# Side-chain swaps in a minibinder against an accessory Sec system S-layer assembly protein

The target is an accessory Sec system S-layer assembly protein from Bacillaceae, possibly one domain of the full protein.

Target sequence: MFKFLSKNTEENMKKTGLDNTIDPGAILNGEEKEVQNSNRDVHTKIFYHPSWNISSEQRYVLNFLNNDLPPLKPYQLSLSGIELTKIPNAIIVSAFIRNSLPKAIKLQELPLSLLDENQEIIAQHVFDGNQLGEIPAESSMPWNFTFPKETIKKDAFSTENWTLAFNLAYTKHYLDLDESWEKALPQEEIERLQKIVEQLPKLKENELNLTGLQANIADNGDLHITVLIRNGSDKNMNLEKIPLRVVDATGDVIAEGGFSLNNFTVKANTTKPWTFIFPDSLIKKENIDLSRWSVSVIQ

The binder is a 79-residue miniprotein.

Starting binder sequence: MKKSYYVLPMVRIDPDTGSLTINLNGAMKEIDDDDDGRELFTPEEYEEIRRQALEEGYDDVSKPYRLEIDDDGNKKIIF

Predicted complex (target, then binder):
Amino acid sequence: MFKFLSKNTEENMKKTGLDNTIDPGAILNGEEKEVQNSNRDVHTKIFYHPSWNISSEQRYVLNFLNNDLPPLKPYQLSLSGIELTKIPNAIIVSAFIRNSLPKAIKLQELPLSLLDENQEIIAQHVFDGNQLGEIPAESSMPWNFTFPKETIKKDAFSTENWTLAFNLAYTKHYLDLDESWEKALPQEEIERLQKIVEQLPKLKENELNLTGLQANIADNGDLHITVLIRNGSDKNMNLEKIPLRVVDATGDVIAEGGFSLNNFTVKANTTKPWTFIFPDSLIKKENIDLSRWSVSVIQ
Amino acid sequence: MKKSYYVLPMVRIDPDTGSLTINLNGAMKEIDDDDDGRELFTPEEYEEIRRQALEEGYDDVSKPYRLEIDDDGNKKIIF
Repeated sequence: MFKFLSKNTEENMKKTGLDNTIDPGAILNGEEKEVQNSNRDVHTKIFYHPSWNISSEQRYVLNFLNNDLPPLKPYQLSLSGIELTKIPNAIIVSAFIRNSLPKAIKLQELPLSLLDENQEIIAQHVFDGNQLGEIPAESSMPWNFTFPKETIKKDAFSTENWTLAFNLAYTKHYLDLDESWEKALPQEEIERLQKIVEQLPKLKENELNLTGLQANIADNGDLHITVLIRNGSDKNMNLEKIPLRVVDATGDVIAEGGFSLNNFTVKANTTKPWTFIFPDSLIKKENIDLSRWSVSVIQ
Repeated sequence: MKKSYYVLPMVRIDPDTGSLTINLNGAMKEIDDDDDGRELFTPEEYEEIRRQALEEGYDDVSKPYRLEIDDDGNKKIIF
């Protein structure tokens, strides 16, 4: 509930929060296309979530505040702070969620930071974006974000010039399945892979990691190794060539091979499983012990 | 406009799991299309970069790889 909506004066018809605007690729895993050479203004239209039961007076105030917002550029997401209210066990922050894309969006997780007048953290929380539903194309949707007591890191701060911001430092490492893997794997196996990926140690920024998942010898003698290729960067990575070496439990090199990959991209902050096949002719040892094994890039 | 580099990555192998970690943001030098990356780093530069990698918790520096960065900052990696 918006606190200012119980008072209808001109002094109470002002936003107290600042704006935070980002490129949607930062939170939509880089799948959104950017519009080149577009310099037009996008005036987002107010959209009320169907679950909201608000009075005519409340609608009037929100419409007025929305109409007074500066326009966005195409292909942006923005949080425009409306009101911050402290209560005994929480901070309630209202904001417009603005989508300037030419299509509706959905957000599964919404990690947010509440920043004070000096841009220092007041609170951080990951909100369930499914409660928001779709945010229509070129629209502003008002919403309340409640920061529970346990998420609050400081008590002293101004109720003006605060910012509700996207927490871009928060990254949930996701599974990036190639289409062929999506078609081949049952849903329960996909969910198992996602849980494995979520439990792996976090990577530092700019790290690429190769974690072995499975190795076996096929009936024809070929060595199949399945590797989790993990991208710790906030940018997509395309791997064109990768020379691999496999070592078995005895410490012996059992296979080496160079792999040229065509259009092989691991999306920002994701893990992509892939199976490398070493033909029988590249296997260097007859009695292979795959009870432990590792893969490395040949130097 | 794309830019190309040769990069000396820092590498670490987890002794328990055998997983390989490559820090791709190693020492880099921009290259022309004609360069093959040989002799871009002096022996003194290699030693200094290796010393820094050890201090940051890596095992070593690896062979240079070719890096291409597009205008959006996306990386193409050629080992």

The site comprises target residues 204–212, 233–243 and 292–299, each stretch part strand and part loop. It mixes nonpolar side chains, such as Leu208, Met237 and Val297, with polar ones, such as Asn206, Glu207 and Gln299. In the starting design, binder strand 3 pairs through its backbone with the first stretch, and strand 7 with the second.

All structures and binding effects here are computed, and no binder has been made or tested. Each trial applies one or more swaps to the current lead, the best design so far, and is compared with it.

## Trial 1: Gly73→Ser

Adding Gly73→Ser to the binder should make binding no different. Gly73, in strand 7, only grazes target Lys235, and serine finds no lasting partner. Elsewhere, binder Lys75 gains a hydrogen bond to target Asn238, while binder Glu68 approaches the like-charged target Glu240. The starting design remains the lead.

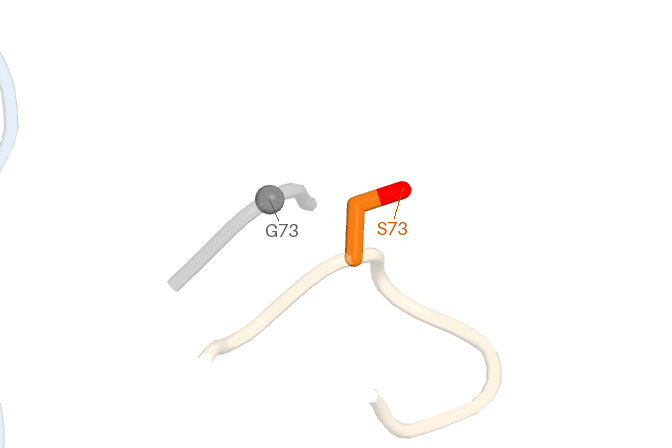
Gly73→Ser, with the old binder laid onto the new pose, the old residue gray and the new one orange; target residues, blue in close-ups, are too distant to be drawn. Here and below, any dashes link polar atoms that lie close in one sampled model; the text counts only contacts that most of the models share.

## Trial 2: Leu20→Phe

When Leu20→Phe is introduced, the complex is predicted to be tighter. Leu20, in strand 3, hydrogen-bonds through its backbone to target Asn209 and Leu210 and rests against Leu210, Ser296 and Val297. Phenylalanine preserves all of this and also reaches target Gln299.

The larger ring probably covers this partly nonpolar patch more fully. The gain comes even though binder Arg12 moves near the like-charged target Lys204 and binder Ile78 leaves target Lys241. Phe20 is carried forward.

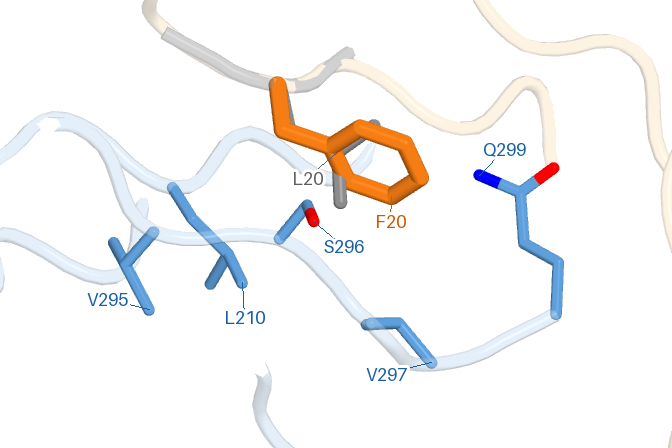
Leu20→Phe, with target Leu210, Val295, Ser296, Val297 and Gln299.

## Trial 3: Asp72→Ala

After Asp72→Ala, the binder is expected to bind as before. This loop residue hydrogen-bonds to target Lys235 through its backbone, which alanine does equally well. The acidic side chain therefore seems dispensable. The current lead is unchanged.

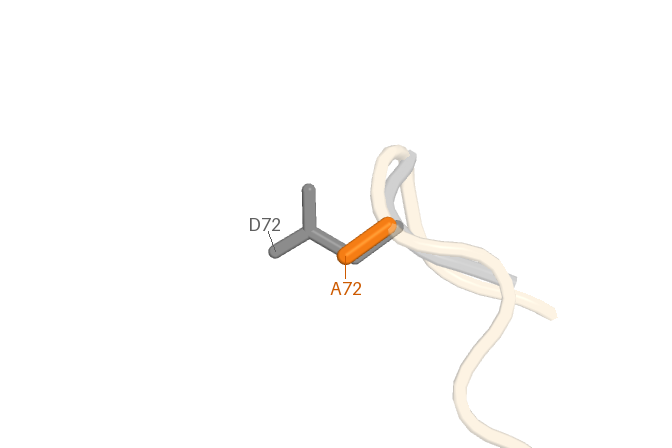
Asp72→Ala, with no target residue near enough to be drawn.

## Trial 4: Leu24→Phe

The computed verdict on Leu24→Phe is beneficial. Leu24, in the loop after strand 3, pairs its backbone with target Asn206 and lies against Asn206, Leu208 and Met237. Phenylalanine retains the backbone bond but, of the side-chain contacts, only Leu208.

Nearby, binder Asn25 gains a hydrogen bond to target Asn206, binder Asn23 meets target Glu207, and binder Lys75 settles against target Met237. Binder Ile77 loses its backbone bond to target Glu240. The ring's own contacts do not explain the gain, which may come from these adjustments. Phe24 enters the current lead.

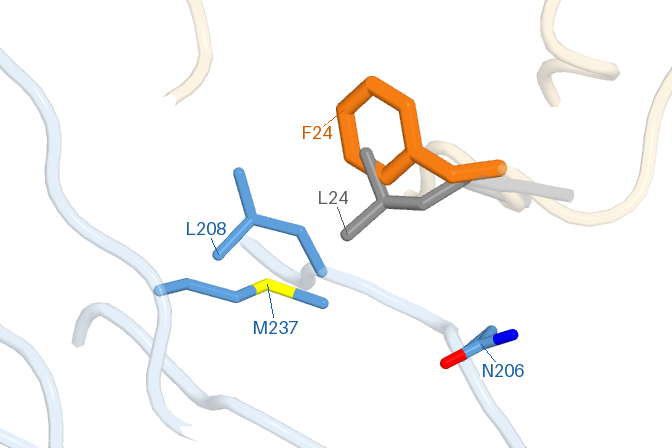
Leu24→Phe, with target Asn206, Leu208 and Met237.

## Trial 5: Phe24→Ile, Tyr65→His, Lys75→Leu and Phe79→Ala

In terms of predicted binding, combining Phe24→Ile, Tyr65→His, Lys75→Leu and Phe79→Ala is a large step backward. The variant cannot be placed reliably on the target, so only the old contacts can be read.

In the current lead, Phe24 touches target Leu208, and Tyr65, in strand 6, hydrogen-bonds to target Gln299 and the Ile298 backbone. Lys75, in strand 7, bonds to target Asn206, Asn236 and Asn238. The terminal Phe79 sits among target Leu239, Ile242, Pro243 and Val297.

Alanine would leave that nonpolar cluster largely uncovered, and leucine has no side-chain hydrogen-bond donor. Either could contribute, but no single swap can be blamed. None is kept.

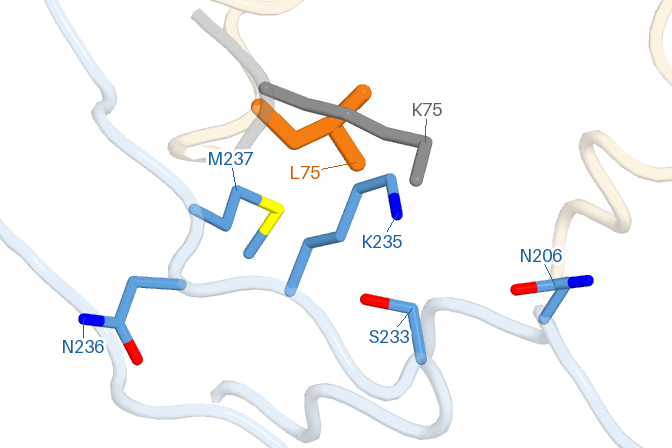
Lys75→Leu, with target Asn206, Ser233, Lys235, Asn236 and Met237.

## Trial 6: Asn23→Phe

Adding Asn23→Phe should make binding weaker. Both residues, in strand 3, lie against target Glu207. Elsewhere, binder Phe79 loses target Leu239, while binder Ile22 gains target Leu208 and binder Lys75 bonds to target Ser233. These mixed changes give no clear cause, but a bulky nonpolar ring plausibly suits a charged neighbour less well than a small amide does. Asn23 stays.

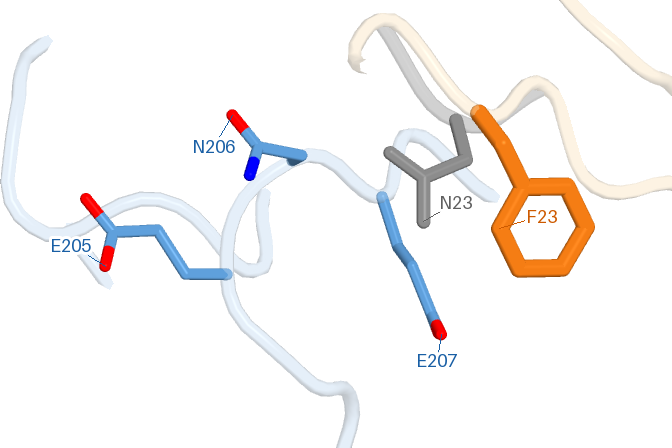
Asn23→Phe, with target Glu205, Asn206 and Glu207.

## Trial 7: Lys75→Phe

When Lys75→Phe is introduced, the modelled complex is weaker. Phenylalanine maintains the backbone pairing with target Asn236 and Asn238 and the contact with Met237, but loses the hydrogen bond to Asn206.

Lysine probably fits because its flexible chain can lie along methionine while its amine reaches polar groups. This is consistent with trial 5, which also makes this position nonpolar. Lys75 stays.

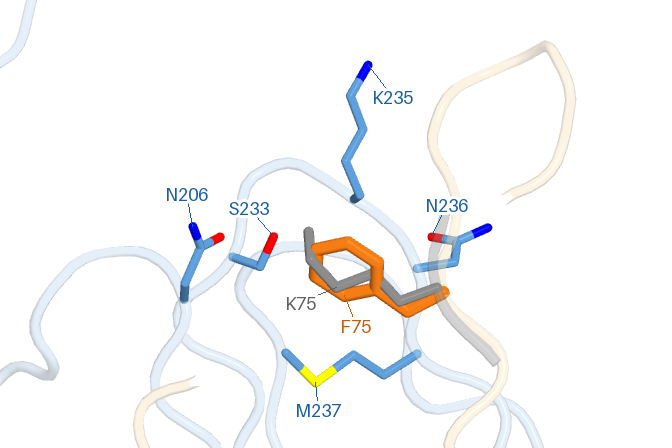
Lys75→Phe, with target Asn206, Ser233, Lys235, Asn236 and Met237.

## Trial 8: Ile31→Val

After Ile31→Val, predicted binding is essentially unchanged. Neither residue at this loop position has a persistent target contact. The hydrogen bond from binder Lys75 to target Asn206 disappears here too, at no evident cost, so its loss may not be the whole explanation for trial 7. The swap is not kept.

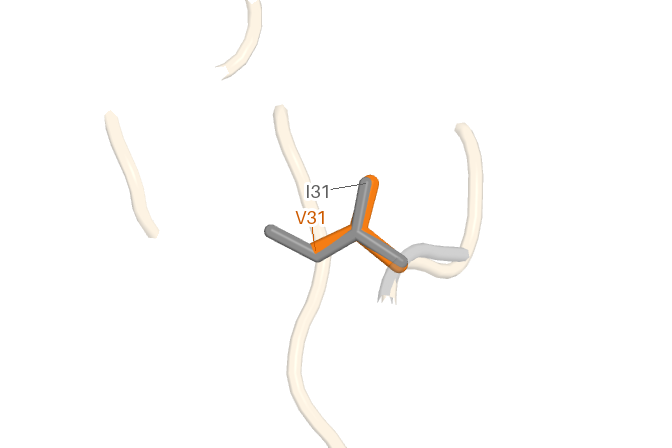
Ile31→Val, with no target residue within drawing range.

## Trial 9: Val11→Leu, Phe24→Leu, Asp33→Pro and Ile49→Val

The computed verdict on Val11→Leu, Phe24→Leu, Asp33→Pro and Ile49→Val together is beneficial. In strand 2, Val11 only brushes target Gln299, whereas the longer leucine rests against it. The restored Leu24 retains the backbone bond to target Asn206 but lacks the ring's contact with Leu208. Positions 33, in a loop, and 49, in helix 1, have no stable target contact before or after.

Binder Ile22 now meets target Leu208 in place of Val297, binder Tyr58 lies against target Glu207, and binder Ser62 bonds to target Gln299. Binder Ser19 loses its bond to target Asn209, and binder Phe79 leaves target Leu239.

Closer contact around Gln299 may help, but no swap is isolated. The result shows that Phe24 is not essential, without showing that leucine is preferable. All four swaps are carried forward.

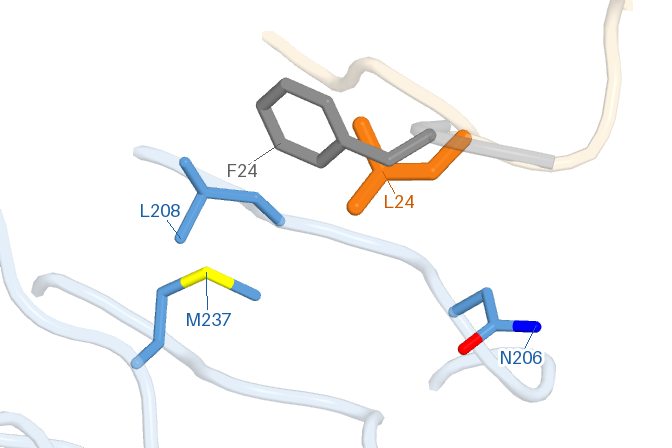
Phe24→Leu, with target Asn206, Leu208 and Met237.

## Trial 10: Asp59→Asn

In terms of predicted binding, Asp59→Asn is neither a gain nor a loss. Position 59, in strand 5, does not engage the target with or without its charge. Binder Phe79 trades target Leu208 for Leu239, and binder Ile77 leaves target Met237, with no net effect. The current lead stands.

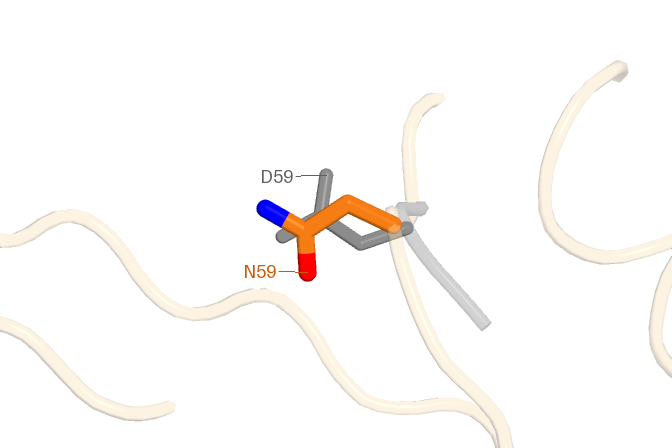
Asp59→Asn, with no target residue close enough to appear.

## Trial 11: Ile22→Phe

Adding Ile22→Phe should leave binding about the same. Both residues, in strand 3, pair their backbone with target Leu208. Isoleucine also touches that residue's side chain, while the ring turns to target Val297 and Gln299 instead.

Binder Ser62, Lys75 and Phe79 lose their links to target Gln299, Ser233 and Leu208, respectively. The extra bulk appears to exchange contacts without improving the fit. Ile22 stays.

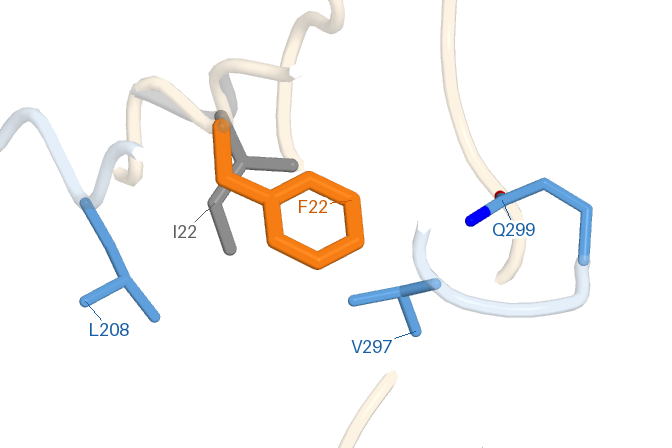
Ile22→Phe, with target Leu208, Val297 and Gln299.

## Trial 12: Met28→Arg

When Met28→Arg is introduced, the predicted complex is about as tight as before. Neither side chain at this strand 4 position holds a target contact, so the new charge apparently finds no partner. The swap is dropped.

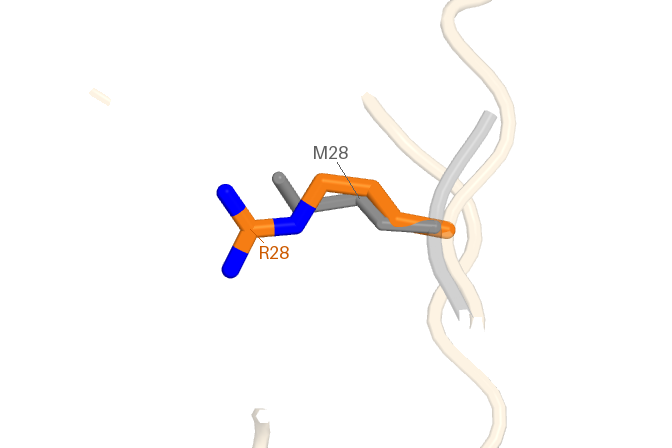
Met28→Arg, with no target residue near enough to be shown.

## Trial 13: Lys76→Arg

After Lys76→Arg, the binder is expected to bind much as it did. Lys76, in strand 7, lies against target Asn238 and Glu240 and forms a salt bridge with the latter. Arginine fits less closely against Glu240 but preserves the salt bridge and the Asn238 contact. Either positive side chain seems adequate, and Lys76 stays.

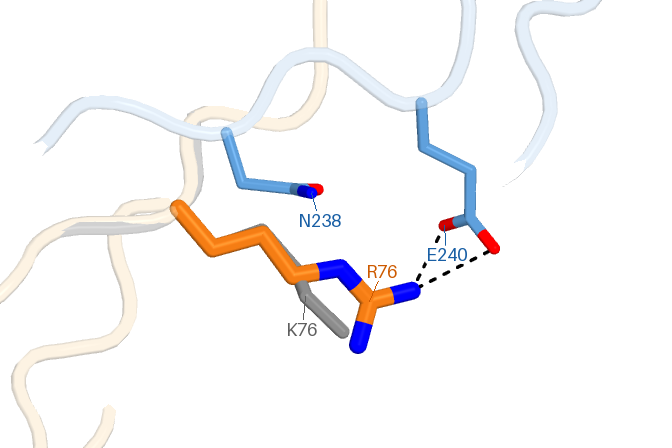
Lys76→Arg, with target Asn238 and Glu240.

## Trial 14: Gly18→Gln

The computed verdict on Gly18→Gln is inconsequential. Gly18, in strand 3, pairs its backbone with target Gly212. Glutamine does the same, and also leans on target Trp293 and hydrogen-bonds to its backbone.

Binder Ser19 and Ile77 regain bonds to target Asn209 and Glu240, while binder Lys75 loses its bond to target Ser233. The contacts do not explain why these additions bring no gain. Gly18 stays.

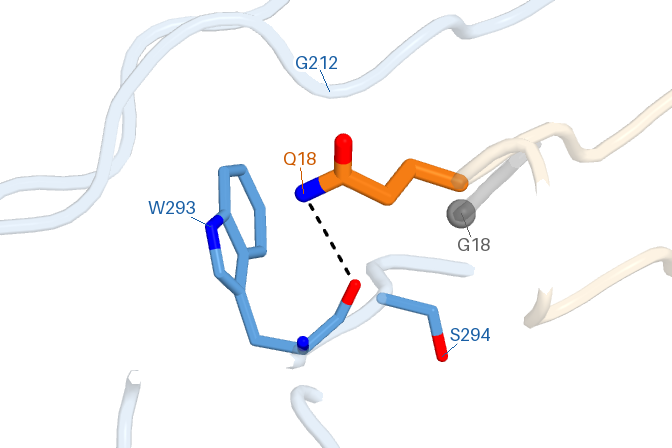
Gly18→Gln, with target Gly212, Trp293 and Ser294.

## The final design

The best design comes from trial 9. It differs from the start by Val11→Leu, Leu20→Phe, Asp33→Pro and Ile49→Val, with position 24 back at leucine. It is predicted to bind far better than the starting design, and its interface is modelled with confidence.

Final binder sequence: MKKSYYVLPMLRIDPDTGSFTINLNGAMKEIDPDDDGRELFTPEEYEEVRRQALEEGYDDVSKPYRLEIDDDGNKKIIF

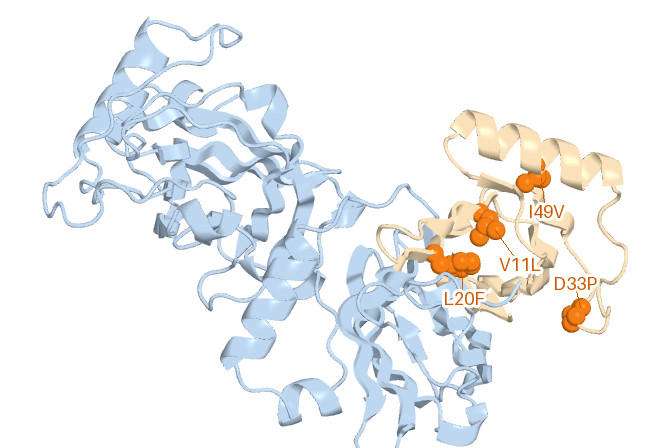
The final complex, with the target pale blue, the binder pale orange and the side chains that differ from the start as orange spheres.

## What this target wants from a binder

The predictions favor backbone pairing along two target segments. Binder positions 18, 20, 22 and 24 pair with target Gly212, Leu210, Leu208 and Asn206, and binder positions 75 and 77 with target Asn236 and Asn238.

Nonpolar side chains cover the adjoining surface. Phenylalanine is favored over leucine at binder position 20, against target Leu210, Ser296 and Val297. Position 22 accepts isoleucine or phenylalanine, and the preference at 24 appears to depend on the rest of the design. Binder Phe79, against target Leu208, Ile242, Pro243 and Val297, and binder Leu11, against target Gln299, look worth keeping, although neither is varied alone.

Polar target residues are best met with polar partners. The modelled binder sets Arg12, Asn23 and Tyr58 around target Glu207, and Ser62, Lys63 and Tyr65 around target Gln299. It has Lys75 near target Asn206 and Ser233, and lysine or arginine at position 76 opposite target Glu240.

The predictions argue against phenylalanine at binder positions 23 and 75, and against changing 24, 65, 75 and 79 together as in trial 5. Single swaps at positions with backbone-only contacts or no lasting contact (18, 28, 31, 59, 72 and 73) bring no predicted benefit.